# Substitutions in a nanobody against an antibiotic biosynthesis monooxygenase

Target, an antibiotic biosynthesis monooxygenase from Alphaproteobacteria: MTGITDHPGVVLVNPFTIFDGKEDAFLALWDQTEPLFREHPGYGRARLLRAIPGQVANQKAPFTHVNIAEWRSAADYEEALRHPDLRKIGGQYLKISTFNPALYEVIRDIAADRD

Starting nanobody, numbered sequentially rather than by an antibody scheme: QVQLVESGGGPVEAGGSLRLSCAASGRTLDNYIVAWFRQAPGKEREFLSVLSVSLGLTSIADSVKGRFTMSRDPAKITVYLQMNGLKPEDTAVYYCAARDPGKGFYNPPYGNYDDWGQGTQVTVSS

In silico complex, binder last:
Amino acid sequence: MTGITDHPGVVLVNPFTIFDGKEDAFLALWDQTEPLFREHPGYGRARLLRAIPGQVANQKAPFTHVNIAEWRSAADYEEALRHPDLRKIGGQYLKISTFNPALYEVIRDIAADRD
Amino acid sequence: QVQLVESGGGPVEAGGSLRLSCAASGRTLDNYIVAWFRQAPGKEREFLSVLSVSLGLTSIADSVKGRFTMSRDPAKITVYLQMNGLKPEDTAVYYCAARDPGKGFYNPPYGNYDDWGQGTQVTVSS
Repeated sequence: MTGITDHPGVVLVNPFTIFDGKEDAFLALWDQTEPLFREHPGYGRARLLRAIPGQVANQKAPFTHVNIAEWRSAADYEEALRHPDLRKIGGQYLKISTFNPALYEVIRDIAADRD
Repeated sequence: QVQLVESGGGPVEAGGSLRLSCAASGRTLDNYIVAWFRQAPGKEREFLSVLSVSLGLTSIADSVKGRFTMSRDPAKITVYLQMNGLKPEDTAVYYCAARDPGKGFYNPPYGNYDDWGQGTQVTVSS
């Protein structure tokens, strides 16, 4: 099954800074909450990213982790946020991290011609 | 920076209830993470609860779970701590604190809070 649209309607970008010693708890919580979002038919792919330890060109990663998730629409994401189990457990992120999710639209979509 | 004002403290009988309020002077809290702490004489400051005002997500410390709840007024800029079943050991100064949702490169337990209220005294008589 292939997607006919290669372009999500919106992209959720959620940068996290995980408190010291809390990464295992964070990953466990993410593994509990991600499937709740995935239940929604508007959910696309998600990538949970960790900052690499050696940044190039004296750059610094301002966040320890970033979640990037594709959604069919902003309305679908908003509806998914109302999942009752997500409402029950999602506040636990506040005790182990900072985070600031927001939705973005893709305004440039460029792929390399490789392989 | 935000200037926080707590209210609603005071004397209360054991078993009674109080609702504490936390508001920003002259602006909303809707883009902040707000937490309640308390400090009894001779003890370390204790985390009680945290809320993302914009997302409506909350978490509460196990020591007060079932008795305390944190909420917000979605039409106003006020955050609340509802305290039920109060006990003499709940006697303390209660503080609200606020932090930026994205700020956290340096991270003591429960986050690094930049802005604190002056505190409101809760005294629970036996």

All structures and binding changes are computed predictions, unconfirmed by measurement.

## I33F, L57S, S59W

The predicted verdict on I33F, L57S and S59W is greatly reduced binding, with no reliable pose. In the starting binder, Ile33 and Leu57 pack against target Leu94 and Gly90, while Ser59 hydrogen-bonds to Lys95. Added aromatic bulk may crowd this helical surface. The starting design remains the running best.

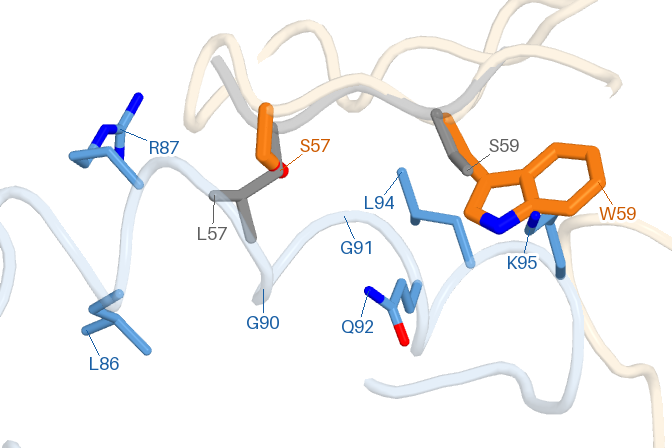
S59W and L57S overlaid on the earlier pose near target Gly90 and Lys95, with old side chains gray, new ones orange and target residues blue. Throughout, dashed lines are the polar contacts of just the one model drawn; the text goes by what most predictions agree on, which may be fewer bonds.

## S52Y, G104Q, P108S

With S52Y, G104Q and P108S, the binder is predicted to bind more readily. In CDR2, Tyr52 keeps serine's contact with target Leu94, adds packing on Phe99, and hydrogen-bonds to Asn100 and the Phe99 backbone. A hydroxyl-bearing ring plausibly suits this mixed surface. Binder Gln104 also bonds to the backbone of target Pro62, so credit cannot be assigned, and Ser108 stays marginal. This mutant becomes the running best.

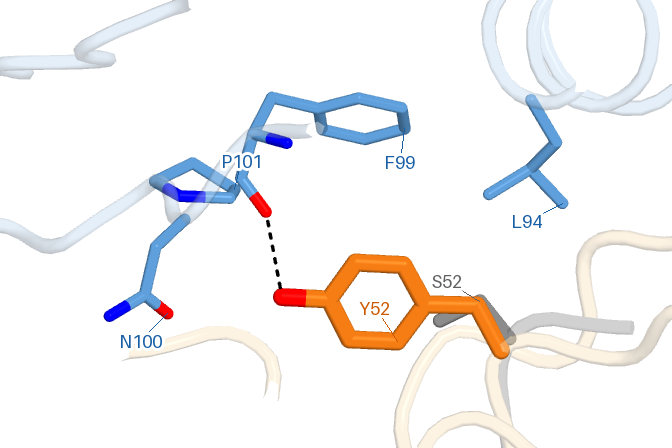
S52Y beside target Leu94, Phe99 and Asn100.

## Y52D, G102I, Y110K

The modelled interface after Y52D, G102I and Y110K is far less stable, and no pose is dependable. Binder positions 102 and 110 had little or no contact, so the likeliest cause is replacing the Tyr52 ring with a charge beside hydrophobic target Leu94 and Phe99. The running best stands.

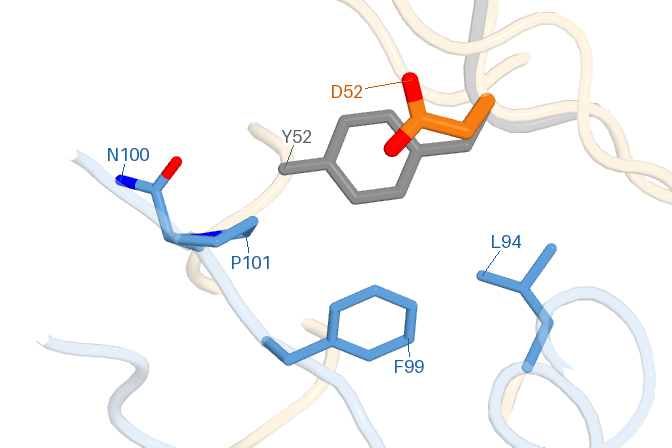
Y52D overlaid on the earlier pose near target Leu94 and Phe99.

## Y52L, Y110E

The computed verdict on Y52L and Y110E is reduced binding. Binder Leu52 still packs on target Leu94 and Phe99 but cannot make tyrosine's hydrogen bonds. Position 110 has no steady contact either way, suggesting that those bonds matter, although the added charge may contribute. Neither substitution is kept.

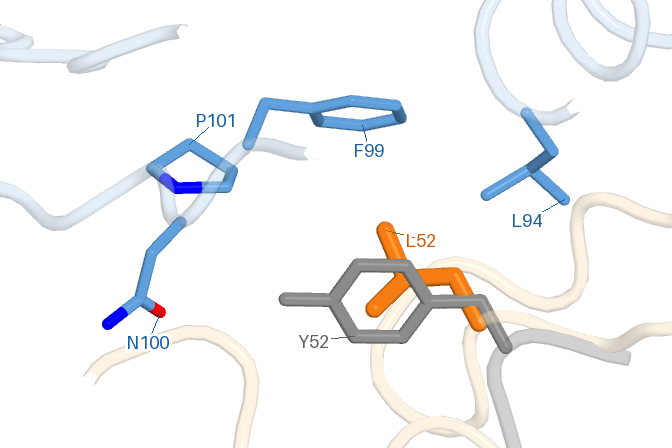
Y52L beside target Leu94, Phe99 and Asn100.

## L57Y, F105L, P109S

Carrying L57Y, F105L and P109S, the binder is expected to bind much less readily, and its placement is uncertain. All three original residues packed on the target: Leu57 on Gly90 and Phe99, Phe105 on Thr98, and Pro109 on Phe19. Disturbing several nonpolar contacts together may be too costly. The mutant is dropped.

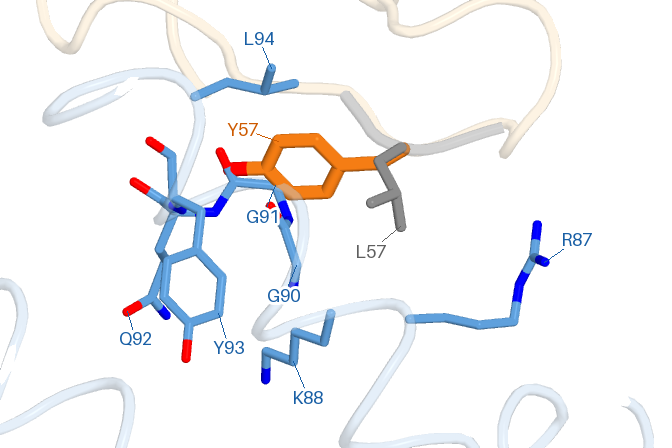
L57Y overlaid on the earlier pose near target Gly90 and Tyr93.

## S59I, R99G, F105Y

The predicted interface after S59I, R99G and F105Y is much less stable, with no credible pose. Glycine removes the hydrogen bond from binder Arg99 to target Thr98, which Phe105 also touched, and isoleucine may crowd target Lys95. Their effects cannot be separated, and none is retained.

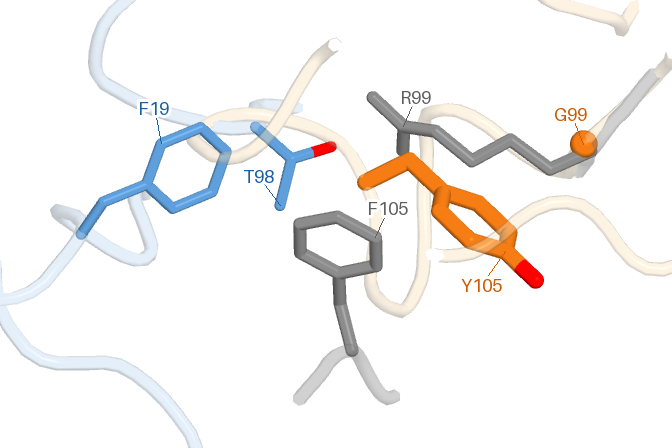
F105Y and R99G overlaid on the earlier pose near target Phe19 and Thr98.

## V50Y, L55I

The predicted verdict on V50Y and L55I is sharply reduced binding, without a trustworthy pose. Binder Val50 packed on target Leu94, and Leu55 on Pro101. Tyrosine may not fit where valine did, though isoleucine's different branching could also interfere. The running best is unchanged.

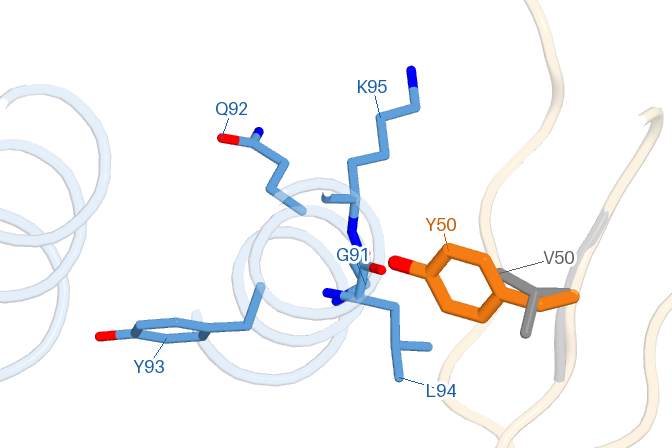
V50Y overlaid on the earlier pose near target Leu94 and Lys95.

## L57W, T58S

With L57W and T58S, the binder is expected to bind more readily. Binder Trp57 retains packing on target Gly90 and Phe99 and also reaches Tyr93. Glycine leaves the helix surface open, plausibly accommodating a broad ring, whereas position 58 only grazes Gly91 and Leu94 before and after. Binder Leu55 shifts from target Pro101 to Leu81. Although Tyr52 loses its bond to target Asn100 and binder Arg72 approaches the like-charged target Arg87, this becomes the running best.

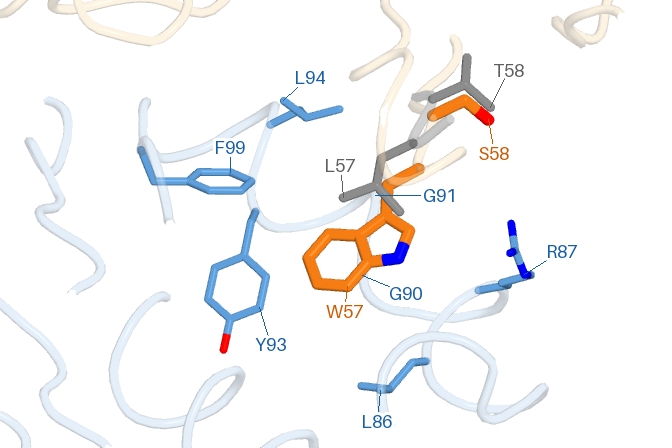
L57W and T58S beside target Gly90, Tyr93, Leu94 and Phe99.

## N31G, F105A

The computed interface after N31G and F105A is less stable. Binder position 31 makes no steady contact, and Ala105 gives up phenylalanine's faint contacts with target Thr17 and Pro62. Elsewhere, binder Tyr52 loses its bond to the target Phe99 backbone, and Trp57 moves off Tyr93 toward Leu81 and Leu86. Local contacts do not explain this shift. The mutant is set aside.

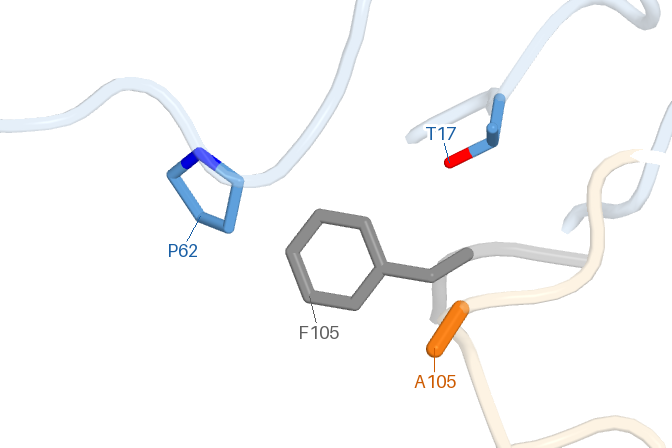
F105A near target Thr17 and Pro62.

## N31G, Y106P

The modelled verdict on N31G and Y106P is improved binding. Binder Pro106 packs on target Thr98 as tyrosine did, and Gly31 stays off the interface. The contacts offer no explanation, though proline may stiffen CDR3 in a useful shape. Both substitutions enter the running best.

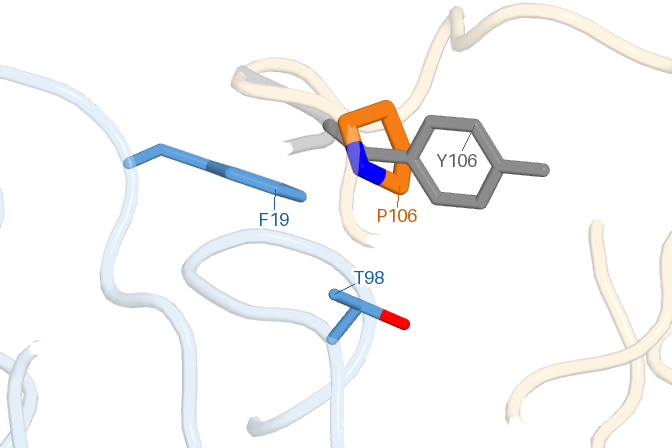
Y106P beside target Phe19 and Thr98.

## G102L, F105A, G111E

Given G102L, F105A and G111E, the binder is predicted to bind more readily. In CDR3, Leu102 packs on target Asn100, which glycine only brushed. Position 105 trades target Phe63 for Thr17, and Glu111 has no steady contact. Binder Pro106 gains target Phe19, while Asn107 hydrogen-bonds to the side chain and backbone of Asp20, suggesting a better-seated loop. Since F105A also appeared in a losing mutant, its value may depend on context. All three are carried forward.

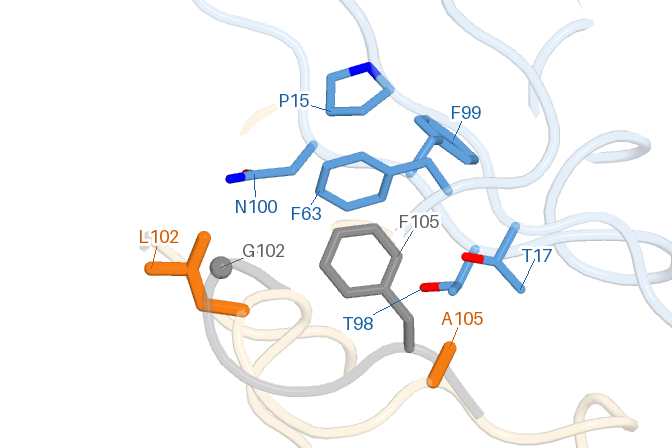
F105A and G102L near target Thr17, Phe63 and Asn100.

## L55Y, S58V

The predicted interface after L55Y and S58V is far less stable. Binder Tyr55 keeps target Leu81 but leaves Phe99 for Pro101, bonding to its backbone; Val58 remains peripheral. Target Lys95 loses its hydrogen bond to the binder Ile60 backbone, its salt bridge with Asp62 and its packing with Pro109. These losses probably outweigh the new bond. The running best stands.

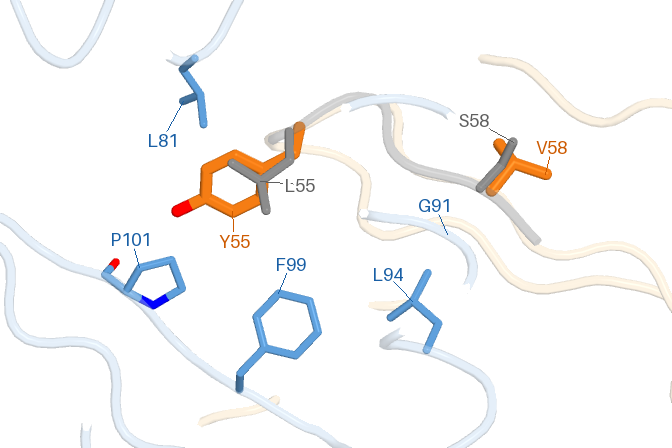
L55Y and S58V near target Leu81, Leu94, Phe99 and Pro101.

## S58L, S59R, P106N

The computed verdict on S58L, S59R and P106N is greatly reduced binding, with the pose unresolved. Arginine puts a positive charge where binder Ser59 touched target Lys95, and asparagine replaces the proline packed on target Phe19 and Thr98. Either could be responsible, as could extra bulk at position 58. None is kept.

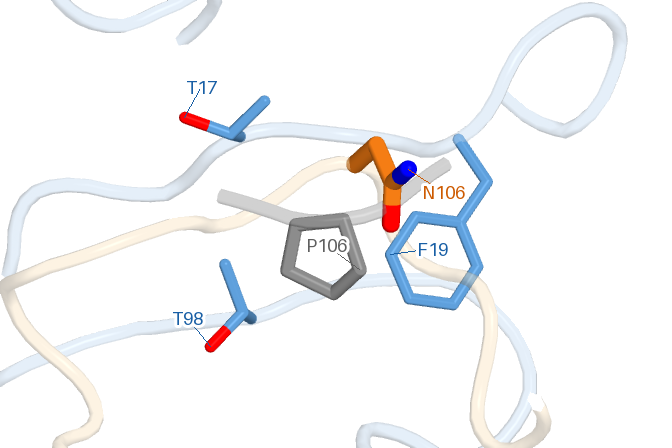
P106N overlaid on the earlier pose near target Phe19 and Thr98.

## L102T, P106Y

With L102T and P106Y, the binder is expected to bind less readily. The shorter Thr102 only skims target Asn100, and the restored Tyr106 loosens contact with Phe19 and Thr98. Binder Arg99 loses its bond to target Thr98, and Asn107 its bond to the Asp20 backbone, consistent with a poorer CDR3 fit. Leu102 and Pro106 stay in the running best.

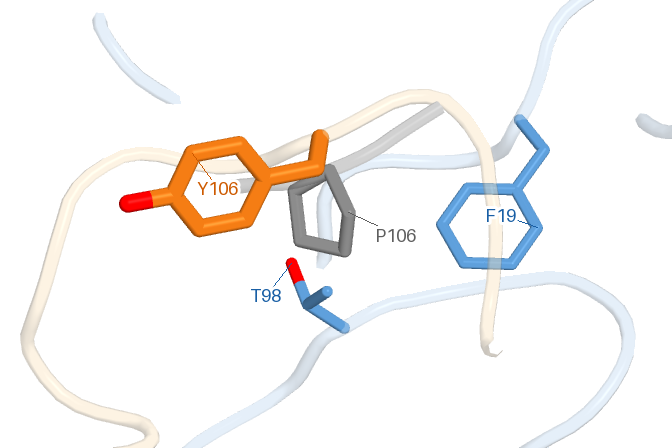
P106Y beside target Phe19 and Thr98.

## S58T, R99M, N107P

The modelled interface after S58T, R99M and N107P is much less stable. Binder Met99 packs on target Thr98 without arginine's hydrogen bond, and Pro107, lacking any donor, forfeits the bonds to Asp20. Thr58 stays marginal, while binder Tyr52 and Ile60 also lose hydrogen bonds. These polar losses probably explain the decline. The mutant is discarded.

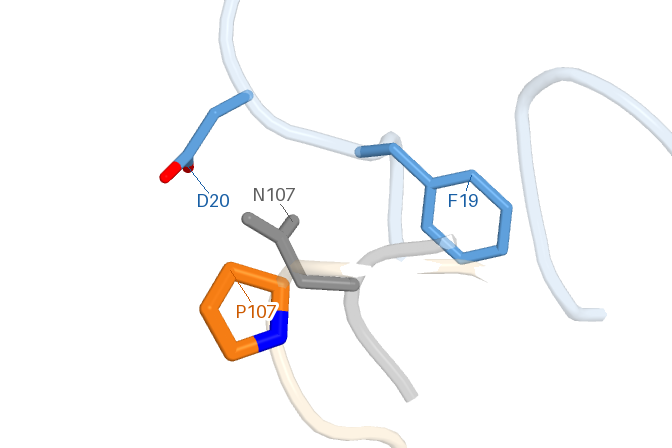
N107P beside target Phe19 and Asp20.

## G56W, W57V, R99T

The predicted verdict on G56W, W57V and R99T is severely reduced binding, with no dependable pose. Valine is probably too small to cover target Gly90, Tyr93 and Phe99 as binder Trp57 did, and threonine may not reach target Thr98. Tryptophan replacing the noncontacting Gly56 could also strain CDR2. The running best stands.

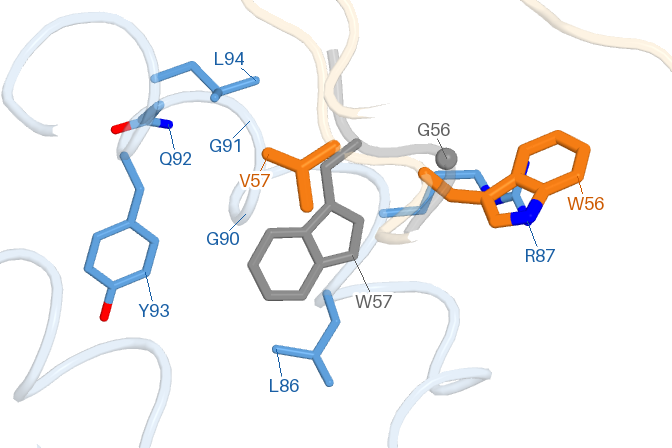
W57V and G56W overlaid on the earlier pose near target Arg87, Gly90 and Tyr93.

## The best design and what the target favors

The best design combines N31G, S52Y, L57W, T58S, G102L, G104Q, F105A, Y106P, P108S and G111E. It has a confidently modelled interface and is predicted to bind far better than the start.

Final sequence: QVQLVESGGGPVEAGGSLRLSCAASGRTLDGYIVAWFRQAPGKEREFLSVLYVSLGWSSIADSVKGRFTMSRDPAKITVYLQMNGLKPEDTAVYYCAARDPLKQAPNSPYENYDDWGQGTQVTVSS

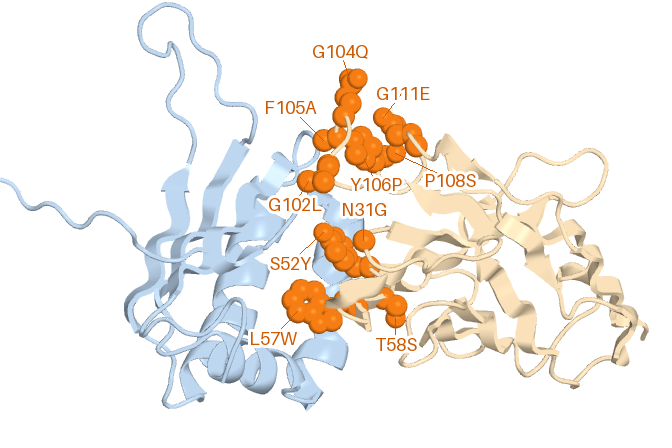
The final complex, with the target pale blue, the binder pale orange and substituted side chains as orange spheres.

The predictions favor hydrophobic CDR2 coverage of target Leu81, Gly90, Tyr93, Leu94 and Phe99. The binder supplies a compact Val50, an aliphatic Leu55, a broad Trp57, and Tyr52, which both packs and hydrogen-bonds. Around target Lys95, they favor a small Ser59, backbone bonding from Ile60 and the opposite charge of Asp62.

In CDR3, the predictions favor hydrogen-bond donors at Arg99 and Asn107, facing target Thr98 and Asp20. Nonpolar packing comes from Leu102 on target Asn100, Ala105 on Thr17, and Pro106 and Pro109 on Phe19.

They argue against extra bulk at binder positions 50, 55 and 59, positive charge beside target Lys95, and removing the ring at 52 or the donors at 99 and 107. Because every mutant combines substitutions, these individual preferences remain inferences.